Designing a Minibinder for a MobA/VirD2-like Nuclease Domain

An exposed β-strand poses two chemical problems for a binder. Its backbone amides and carbonyls need hydrogen-bond partners to replace water, and the side chains around it, here a mixture of hydrophobic residues, histidines and glutamates, need a complementary surface. The target was a MobA/VirD2-like nuclease domain-containing protein from Labrenzia sp. OB1, and the binder was an 87-residue miniprotein. No binding was measured; every structure and effect described here was computed.

Target sequence: MIAKKTALKRSSGAKALAKYIAAAKEKGEKLDQFWLSNCKAGDRLEALDTAIAEVRATQGMNQRSKADPNYHLVVSFAEGEKPDTDVLKDIELEFAKALGLEDHQRVVGTHTNTENFHMHIQFNLLHPEIFRMHTLTRLLGHFRHFPGSPAFSLK

Starting binder sequence: GPHRYVAAVMAFSGGEDSPRELREYLRSLIREVRAAIASDPPPSPDRVANLKASRQAGKAYLPYIAEEDQPAAERLLARAKALLERL

Computed backbone of the complex, before any changes:
């Protein structure tokens, strides 16, 4: 039943996820846009390694929660839809607001393939000033039951 | 006026539950596609586009789960693809 040995080691997962988002090494995938939100390290790909260290340091302040502090959102657009970078940043921010994570560190990468354009968002659930794990609400269930999330219809 | 984008969203907790979450998402998608195939009236073009994007969101997440868990999700992705082709 238990497939993963590292369930109690949360900070190492942040590096792996961020590297997957930035590398886009899977078959047919290419990185399109990349940015970091609320990272003191910077906002561009050049800051990625420093941002990973920053995220992991923030997560290291967690002494209470056993839950994985990394939350991964995938937004897949319909065939033929590829919003401009400014629109993508607005969409990312709207998801962060809807989840209560606006002040949290985020790693964002958009990928193209032969079928659809999609955006990967890695949220750090640990708040960078309070060092408390953010509790996701029933909004998770709403996002899992596509379609028609208000965030998809706002723009 | 504001642009509307037809998109699907999938979210994962990133822990040991991620493979189960992906399979549950894909099984739910398959049920919805089957309902769409059977629906009268037929689903709208936006609904069809959303269902297709939903499969792509699941496919995009596949590399982030452990390799030993990927084959089960790949079978569900293939099943969803075959059903979507009927729409």
């Amino acid at each position: 039943m238990i497939a993963k040995k590292t369930a109690l080691k949360r900070s190492s997962g942040a590096k792996a996820l961020a590297k997957y988002i930035a590398a886009a090494k899977e078959k047919g995938e290419k990185l399109d846009q990349f940015w970091l939100s609320n990272c003191k390290a910077g906002d561009r790909l050049e800051a990625l390694d420093t941002a990973i260290a920053e995220v992991r340091a923030t997560q290291g302040m967690n002494q209470r929660s056993k839950a994985d502090p990394n939350y991964h959102l995938v937004v897949s657009f319909a065939e033929g839809e590829k919003p401009d970078t400014d629109v993508l940043k607005d969409i990312e921010l709207e998801f962060a607001k809807a989840l209560g994570l606006e002040d949290h560190q985020r790693v964002v990468g958009t990928h193209t393939n032969t079928e659809n354009f999609h955006m990967h968002i890695q949220f750090n659930l640990l708040h960078p000033e309070i060092f408390r794990m953010h509790t996701l609400t029933r909004l998770l269930g709403h996002f899992r039951h596509f379609p028609g999330s208000p965030a998809f219809s706002l723009k | 006026g504001p642009h509307r984008y037809v998109a699907a969203v999938m979210a994962f907790s990133g822990g040991e539950d991620s493979p189960r979450e992906l399979r549950e998402y894909l099984r739910s998608l398959i049920r919805e596609v089957r309902a769409a195939i059977a629906s009268d009236p037929p689903p709208s073009p936006d609904r069809v586009a959303n269902l297709k994007a939903s499969r792509q969101a699941g496919k995009a997440y596949l590399p982030y789960i452990a390799e030993e868990d990927q084959p089960a999700a790949e079978r569900l992705l293939a099943r969803a693809k075959a059903l979507l082709e009927r729409l």

In the starting model, the binder's strand paired with the target's through backbone hydrogen bonds to target H72, V74 and S76. The loop preceding that strand lay against target F77, E81, P83 and V87, while the binder's second helix stretched from target S76 past E115 and H118 to L17 and Y20. Each variant carried substitutions in the binder and was compared with the template, meaning the best design up to that point.

Variant 1. A11→G and N50→P were introduced together. A11, in the binder's strand, had rested against target Y71, and N50, in the second helix, against target P147. Predicted affinity increased, and the variant became the template. G11 only grazed target Y71, H72, L73 and L140, while P50 met target R144. The binder shifted, forming backbone hydrogen bonds from its H3 and Y5 to target G148 and F146 and losing the contact between its P2 and target K155. The gain may have come from this repositioning, but neither substitution could be credited alone.

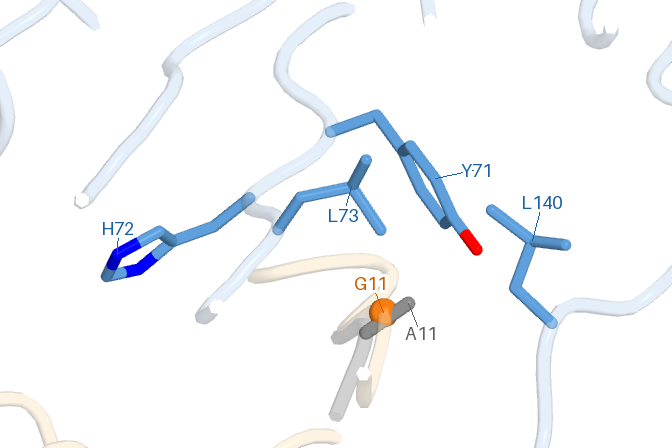
A11→G beside target Y71, H72, L73 and L140, with the old side chain in gray, the new one in orange and target residues in blue. Here and below, any dashes link polar atoms that lie close in one sampled model; only those that persist from model to model count as bonds in the text.

Variant 2. P50→N restored the original asparagine, and S54→G removed a hydroxyl from the same helix. P50 had lain against target R144, and S54 had hydrogen-bonded to it. The pair was predicted to boost binding and was carried forward. N50 now brushed target R144 and H145, G54 had no persistent partner, and binder Y25 lost its contact with target H142. These losses did not explain the improvement, although they suggested that holding target R144 was unnecessary.

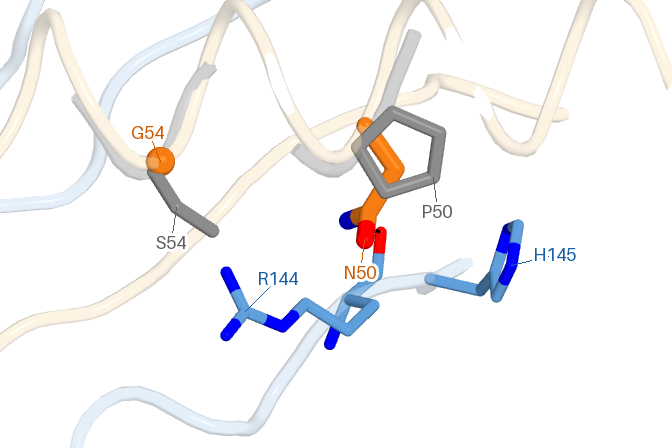
P50→N and S54→G near target R144 and H145.

Variant 3. A8→S in the strand was combined with Q56→H in the second helix. A8 had formed a backbone hydrogen bond with target S76; Q56 had contacted target E115 and N116 and hydrogen-bonded to E115. Predicted binding was unchanged, so the template was retained. S8 kept the backbone bond, and H56 kept both neighbors but not the hydrogen bond. That bond may have been worth little, as is common at exposed sites, or a new contact between binder V9 and target F146 may have compensated.

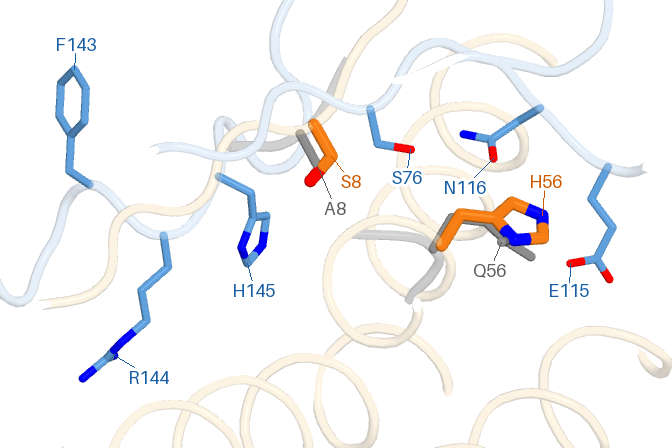
A8→S and Q56→H, with target S76, E115 and N116 among the residues drawn.

Variant 4. A8→M and Y64→W enlarged two side chains. A8 had bonded to target S76 through its backbone, and Y64, in the second helix, had nestled among target L17, Y20, H72 and H120. The calculation strongly disfavored this variant, and it was discarded. The binder moved, and although M8 preserved the backbone bond, W64 touched target A16, L17 and Y20 and lost both histidines. The indole may have been too large for the tyrosine's niche, but crowding by methionine was also possible.

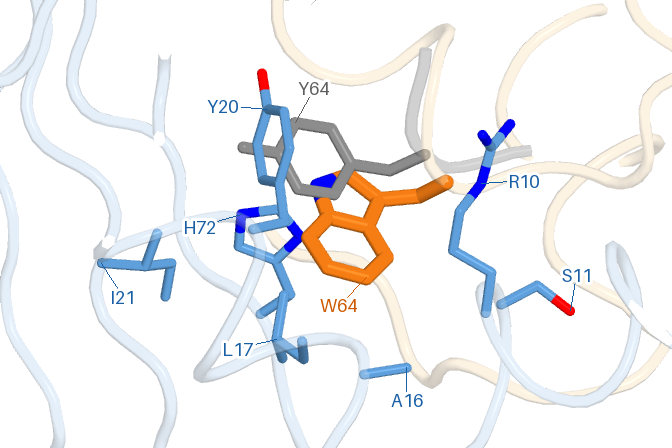
Y64→W among target A16, L17, Y20, I21 and H72.

Variant 5. Y25→H altered a residue in the first helix that had made only glancing contact with target R144. Predicted binding was improved, and the variant replaced the template. The binder settled into a different position, in which H25 had no consistent contact with the target. The gain belonged to this single substitution, yet no new bond from H25 accounted for it. The smaller, more polar ring may have let the rest of the interface seat better.

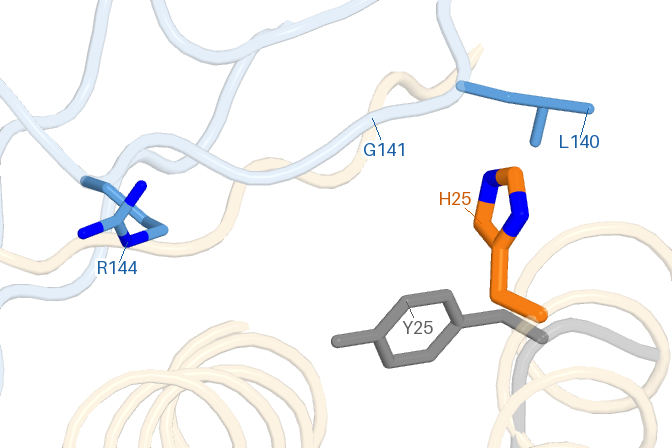
Y25→H near target L140, G141 and R144.

Variant 6. A49→Q lengthened a side chain in the second helix that had just reached target A78. The calculation showed no clear preference, and the template stood. Q49 skimmed target A78 and E79, while a shift of the binder removed the backbone hydrogen bond between its G14 and target N70. Position 49 probably lay too near the rim of the interface for the added amide to contribute much.

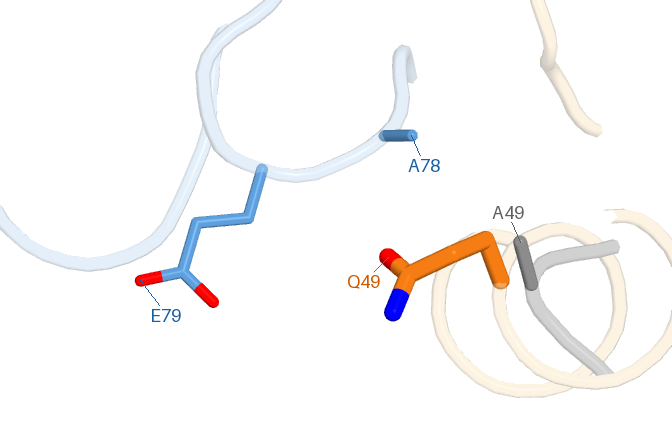
A49→Q beside target A78 and E79.

Variant 7. Y5→R was paired with A8→L. Y5, in the loop before the strand, had covered target F77, E81, P83 and V87, and A8 had supplied the backbone bond to target S76. Predicted affinity decreased sharply, and neither substitution was kept. R5 formed a salt bridge with target E81 but no longer reached V87. L8 retained its backbone bond, while the binder shifted and the backbone of its V6 lost a hydrogen bond to target E81. An ion pair may have been a poor exchange for an aromatic ring on this largely nonpolar patch. As in variant 4, however, a bulky residue at position 8 could have been responsible.

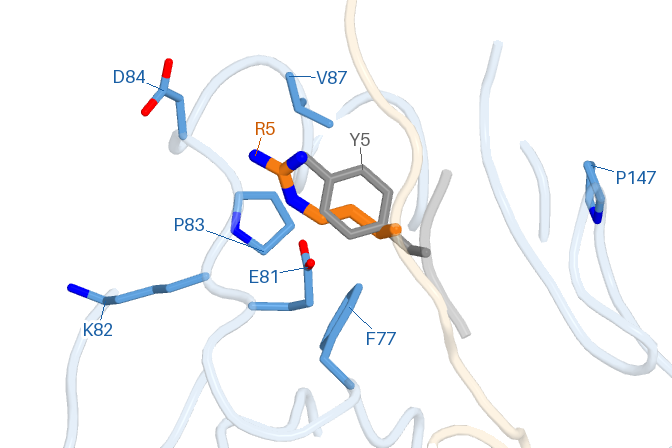
Y5→R among target F77, E81, P83 and V87.

Variant 8. V9→L and A57→G changed the strand and the second helix, respectively. V9 had fitted against target L73, V75 and F95, whereas A57 had lightly touched target V74 and S76. The combination was predicted to diminish binding greatly and was set aside. The model could not place the binder reliably, so no new contacts could be assigned. Leucine is longer than valine and less inclined to form strands, and glycine tends to weaken helices; either effect might have disrupted the center of the interface.

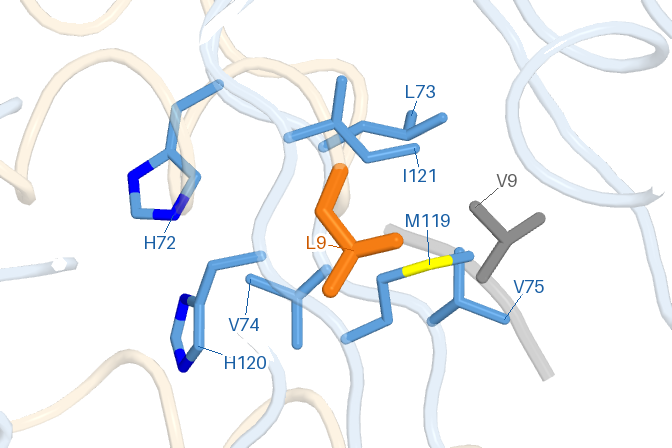
V9→L near target L73, V74 and V75, with the variant superimposed on the earlier design's position.

Variant 9. H3→Y, near the N-terminus, accompanied R47→M in the second helix. Neither original residue had maintained a contact with the target in the template. Predicted affinity stayed about level, leaving the template in place. Y3 brushed target F146 and P147, and M47 brushed target R144. Such fleeting contacts presumably buried too little hydrophobic surface to matter.

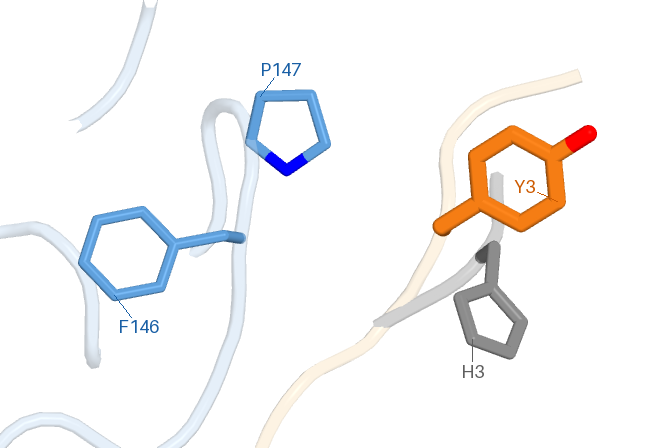
H3→Y near target F146 and P147.

Variant 10. R4→N and G14→Y changed the loops on either side of the strand. R4 had grazed target E81, and G14 had formed a backbone hydrogen bond with target N70. The variant was neither favored nor disfavored by the calculation and was not adopted. N4 remained marginal, near target E81 and S153. Y14 kept the backbone bond and added contacts with target G13, L17 and N70. The binder shifted, however, so that its F12 left target V74 and its G15 lost a hydrogen bond to target D68. Gains and losses may have canceled.

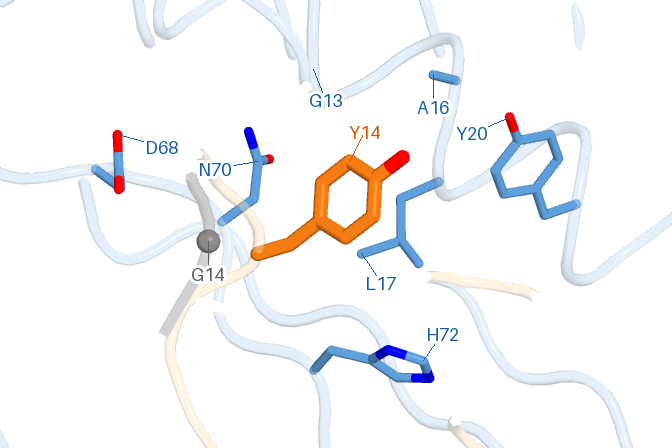
G14→Y beside target G13, L17, D68 and N70.

Variant 11. A60→E placed a carboxylate in the second helix, where alanine had rested against target H118. Predicted binding was essentially unchanged, and alanine was retained. With the binder repositioned, E60 contacted target V74, H118 and H120 and hydrogen-bonded to H111 and H120, but it also approached target E29. Repulsion between the glutamates, together with the cost of stripping water from a charge, probably offset the new bonds.

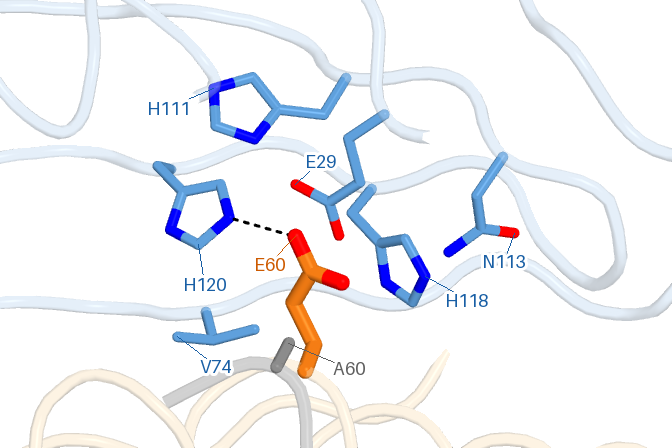
A60→E among target E29, V74, H111, H118 and H120.

Variant 12. A8→S was combined with E24→D in the first helix. A8 had paired with the backbone of target S76, while E24 had lacked a regular partner. The calculation found little difference, and the template was kept. S8 preserved the pairing, and D24 remained unengaged. As the binder shifted, its H25 hydrogen-bonded to the backbone of target G141 and its E32 formed a salt bridge with target R144, but its G14 lost the bond to target N70. The rearrangement seemed to trade peripheral contacts without net benefit.

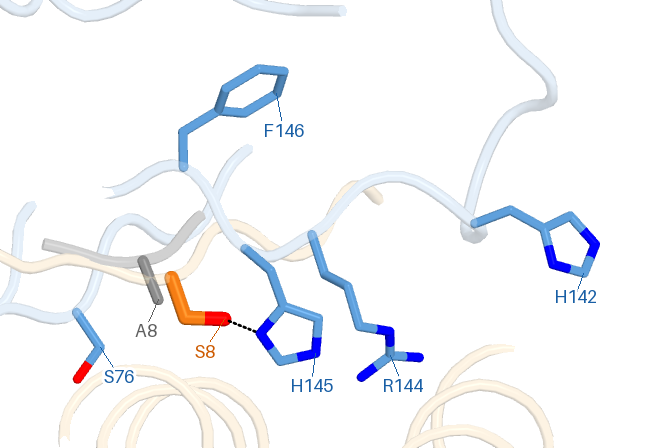
A8→S with target S76, H142, R144, H145 and F146.

Variant 13. R4→F replaced the loop arginine that had lightly contacted target E81. Predicted affinity neither rose nor fell appreciably, and the substitution was dropped. The binder moved, and F4 lay against target S153, a small polar partner that probably offered little to a phenyl ring. Together with variant 10, this suggested that position 4 was permissive.

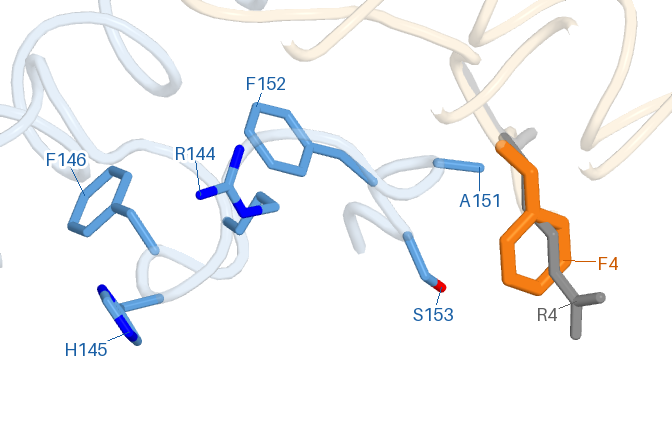
R4→F near target F146, A151, F152 and S153.

Variant 14. A53→G removed a methyl group from the second helix, at a residue whose backbone had hydrogen-bonded to target S76. Predicted binding was reduced, so A53 stayed in the template. G53 still made the hydrogen bond, but the binder shifted and its V6 lost contact with target A78. The methyl group may have steadied the helix or filled space beside the paired strands.

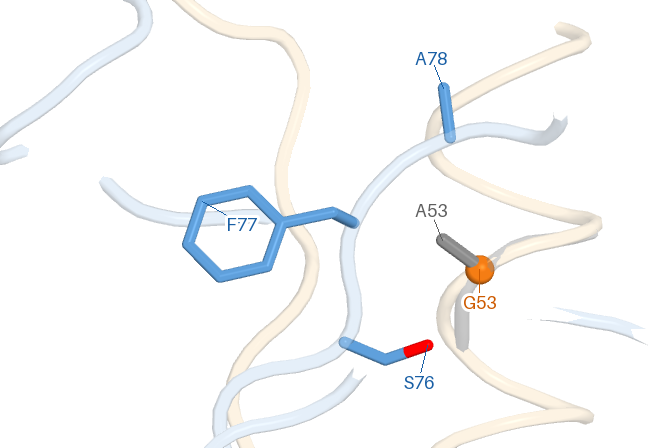
A53→G beside target S76, F77 and A78.

Variant 15. A8→S was examined alone, at the strand position that had bonded to the backbone of target S76. Predicted binding remained about the same, and the template was not replaced. S8 maintained that bond despite a shift of the binder. Because the interaction involved only main-chain atoms, either small side chain could apparently support it.

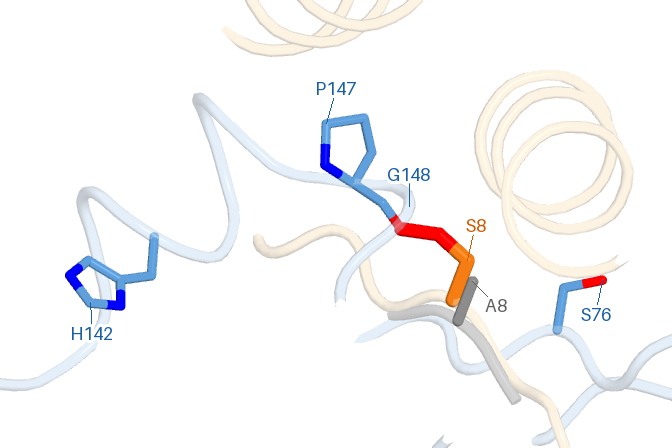
A8→S with target S76, H142, P147 and G148.

The best design overall was variant 5, which carried A11→G, S54→G and Y25→H, with position 50 returned to asparagine. Its interface was modelled with confidence, and its predicted binding was far better than that of the starting design.

Final binder sequence: GPHRYVAAVMGFSGGEDSPRELREHLRSLIREVRAAIASDPPPSPDRVANLKAGRQAGKAYLPYIAEEDQPAAERLLARAKALLERL

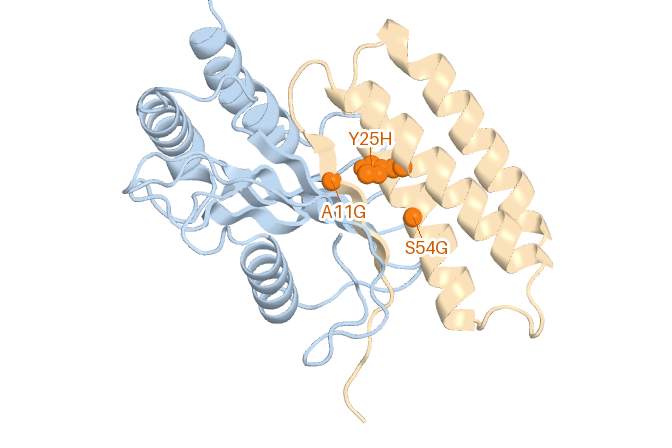
The final complex, with the target in pale blue, the binder in pale orange and the side chains that differ from the start as orange spheres.

The predictions favored a binder that extended the target's sheet, with backbone hydrogen bonds from binder V6, A8, M10, F12 and G14 to target A78, S76, V74, H72 and N70. Three hydrophobic anchors accompanied this pairing: binder Y5 over target F77, P83 and V87; binder V9 against target L73, V75 and F95; and binder Y64 among target L17, Y20, H72 and H120. Along the second helix, binder Q56 and K59 supplied polar partners for target E115, and alanine was preferred to glycine at position 53.

Alanine or serine suited position 8. The calculations argued for caution with methionine or leucine there, and with Y5→R, V9→L, A57→G and Y64→W, although each was tested only in a pair. Larger side chains at the rim and a carboxylate near target E29 brought no predicted gain. The favored designs instead kept the anchors and carried smaller residues at positions 11, 25 and 54, a benefit isolated only for H25.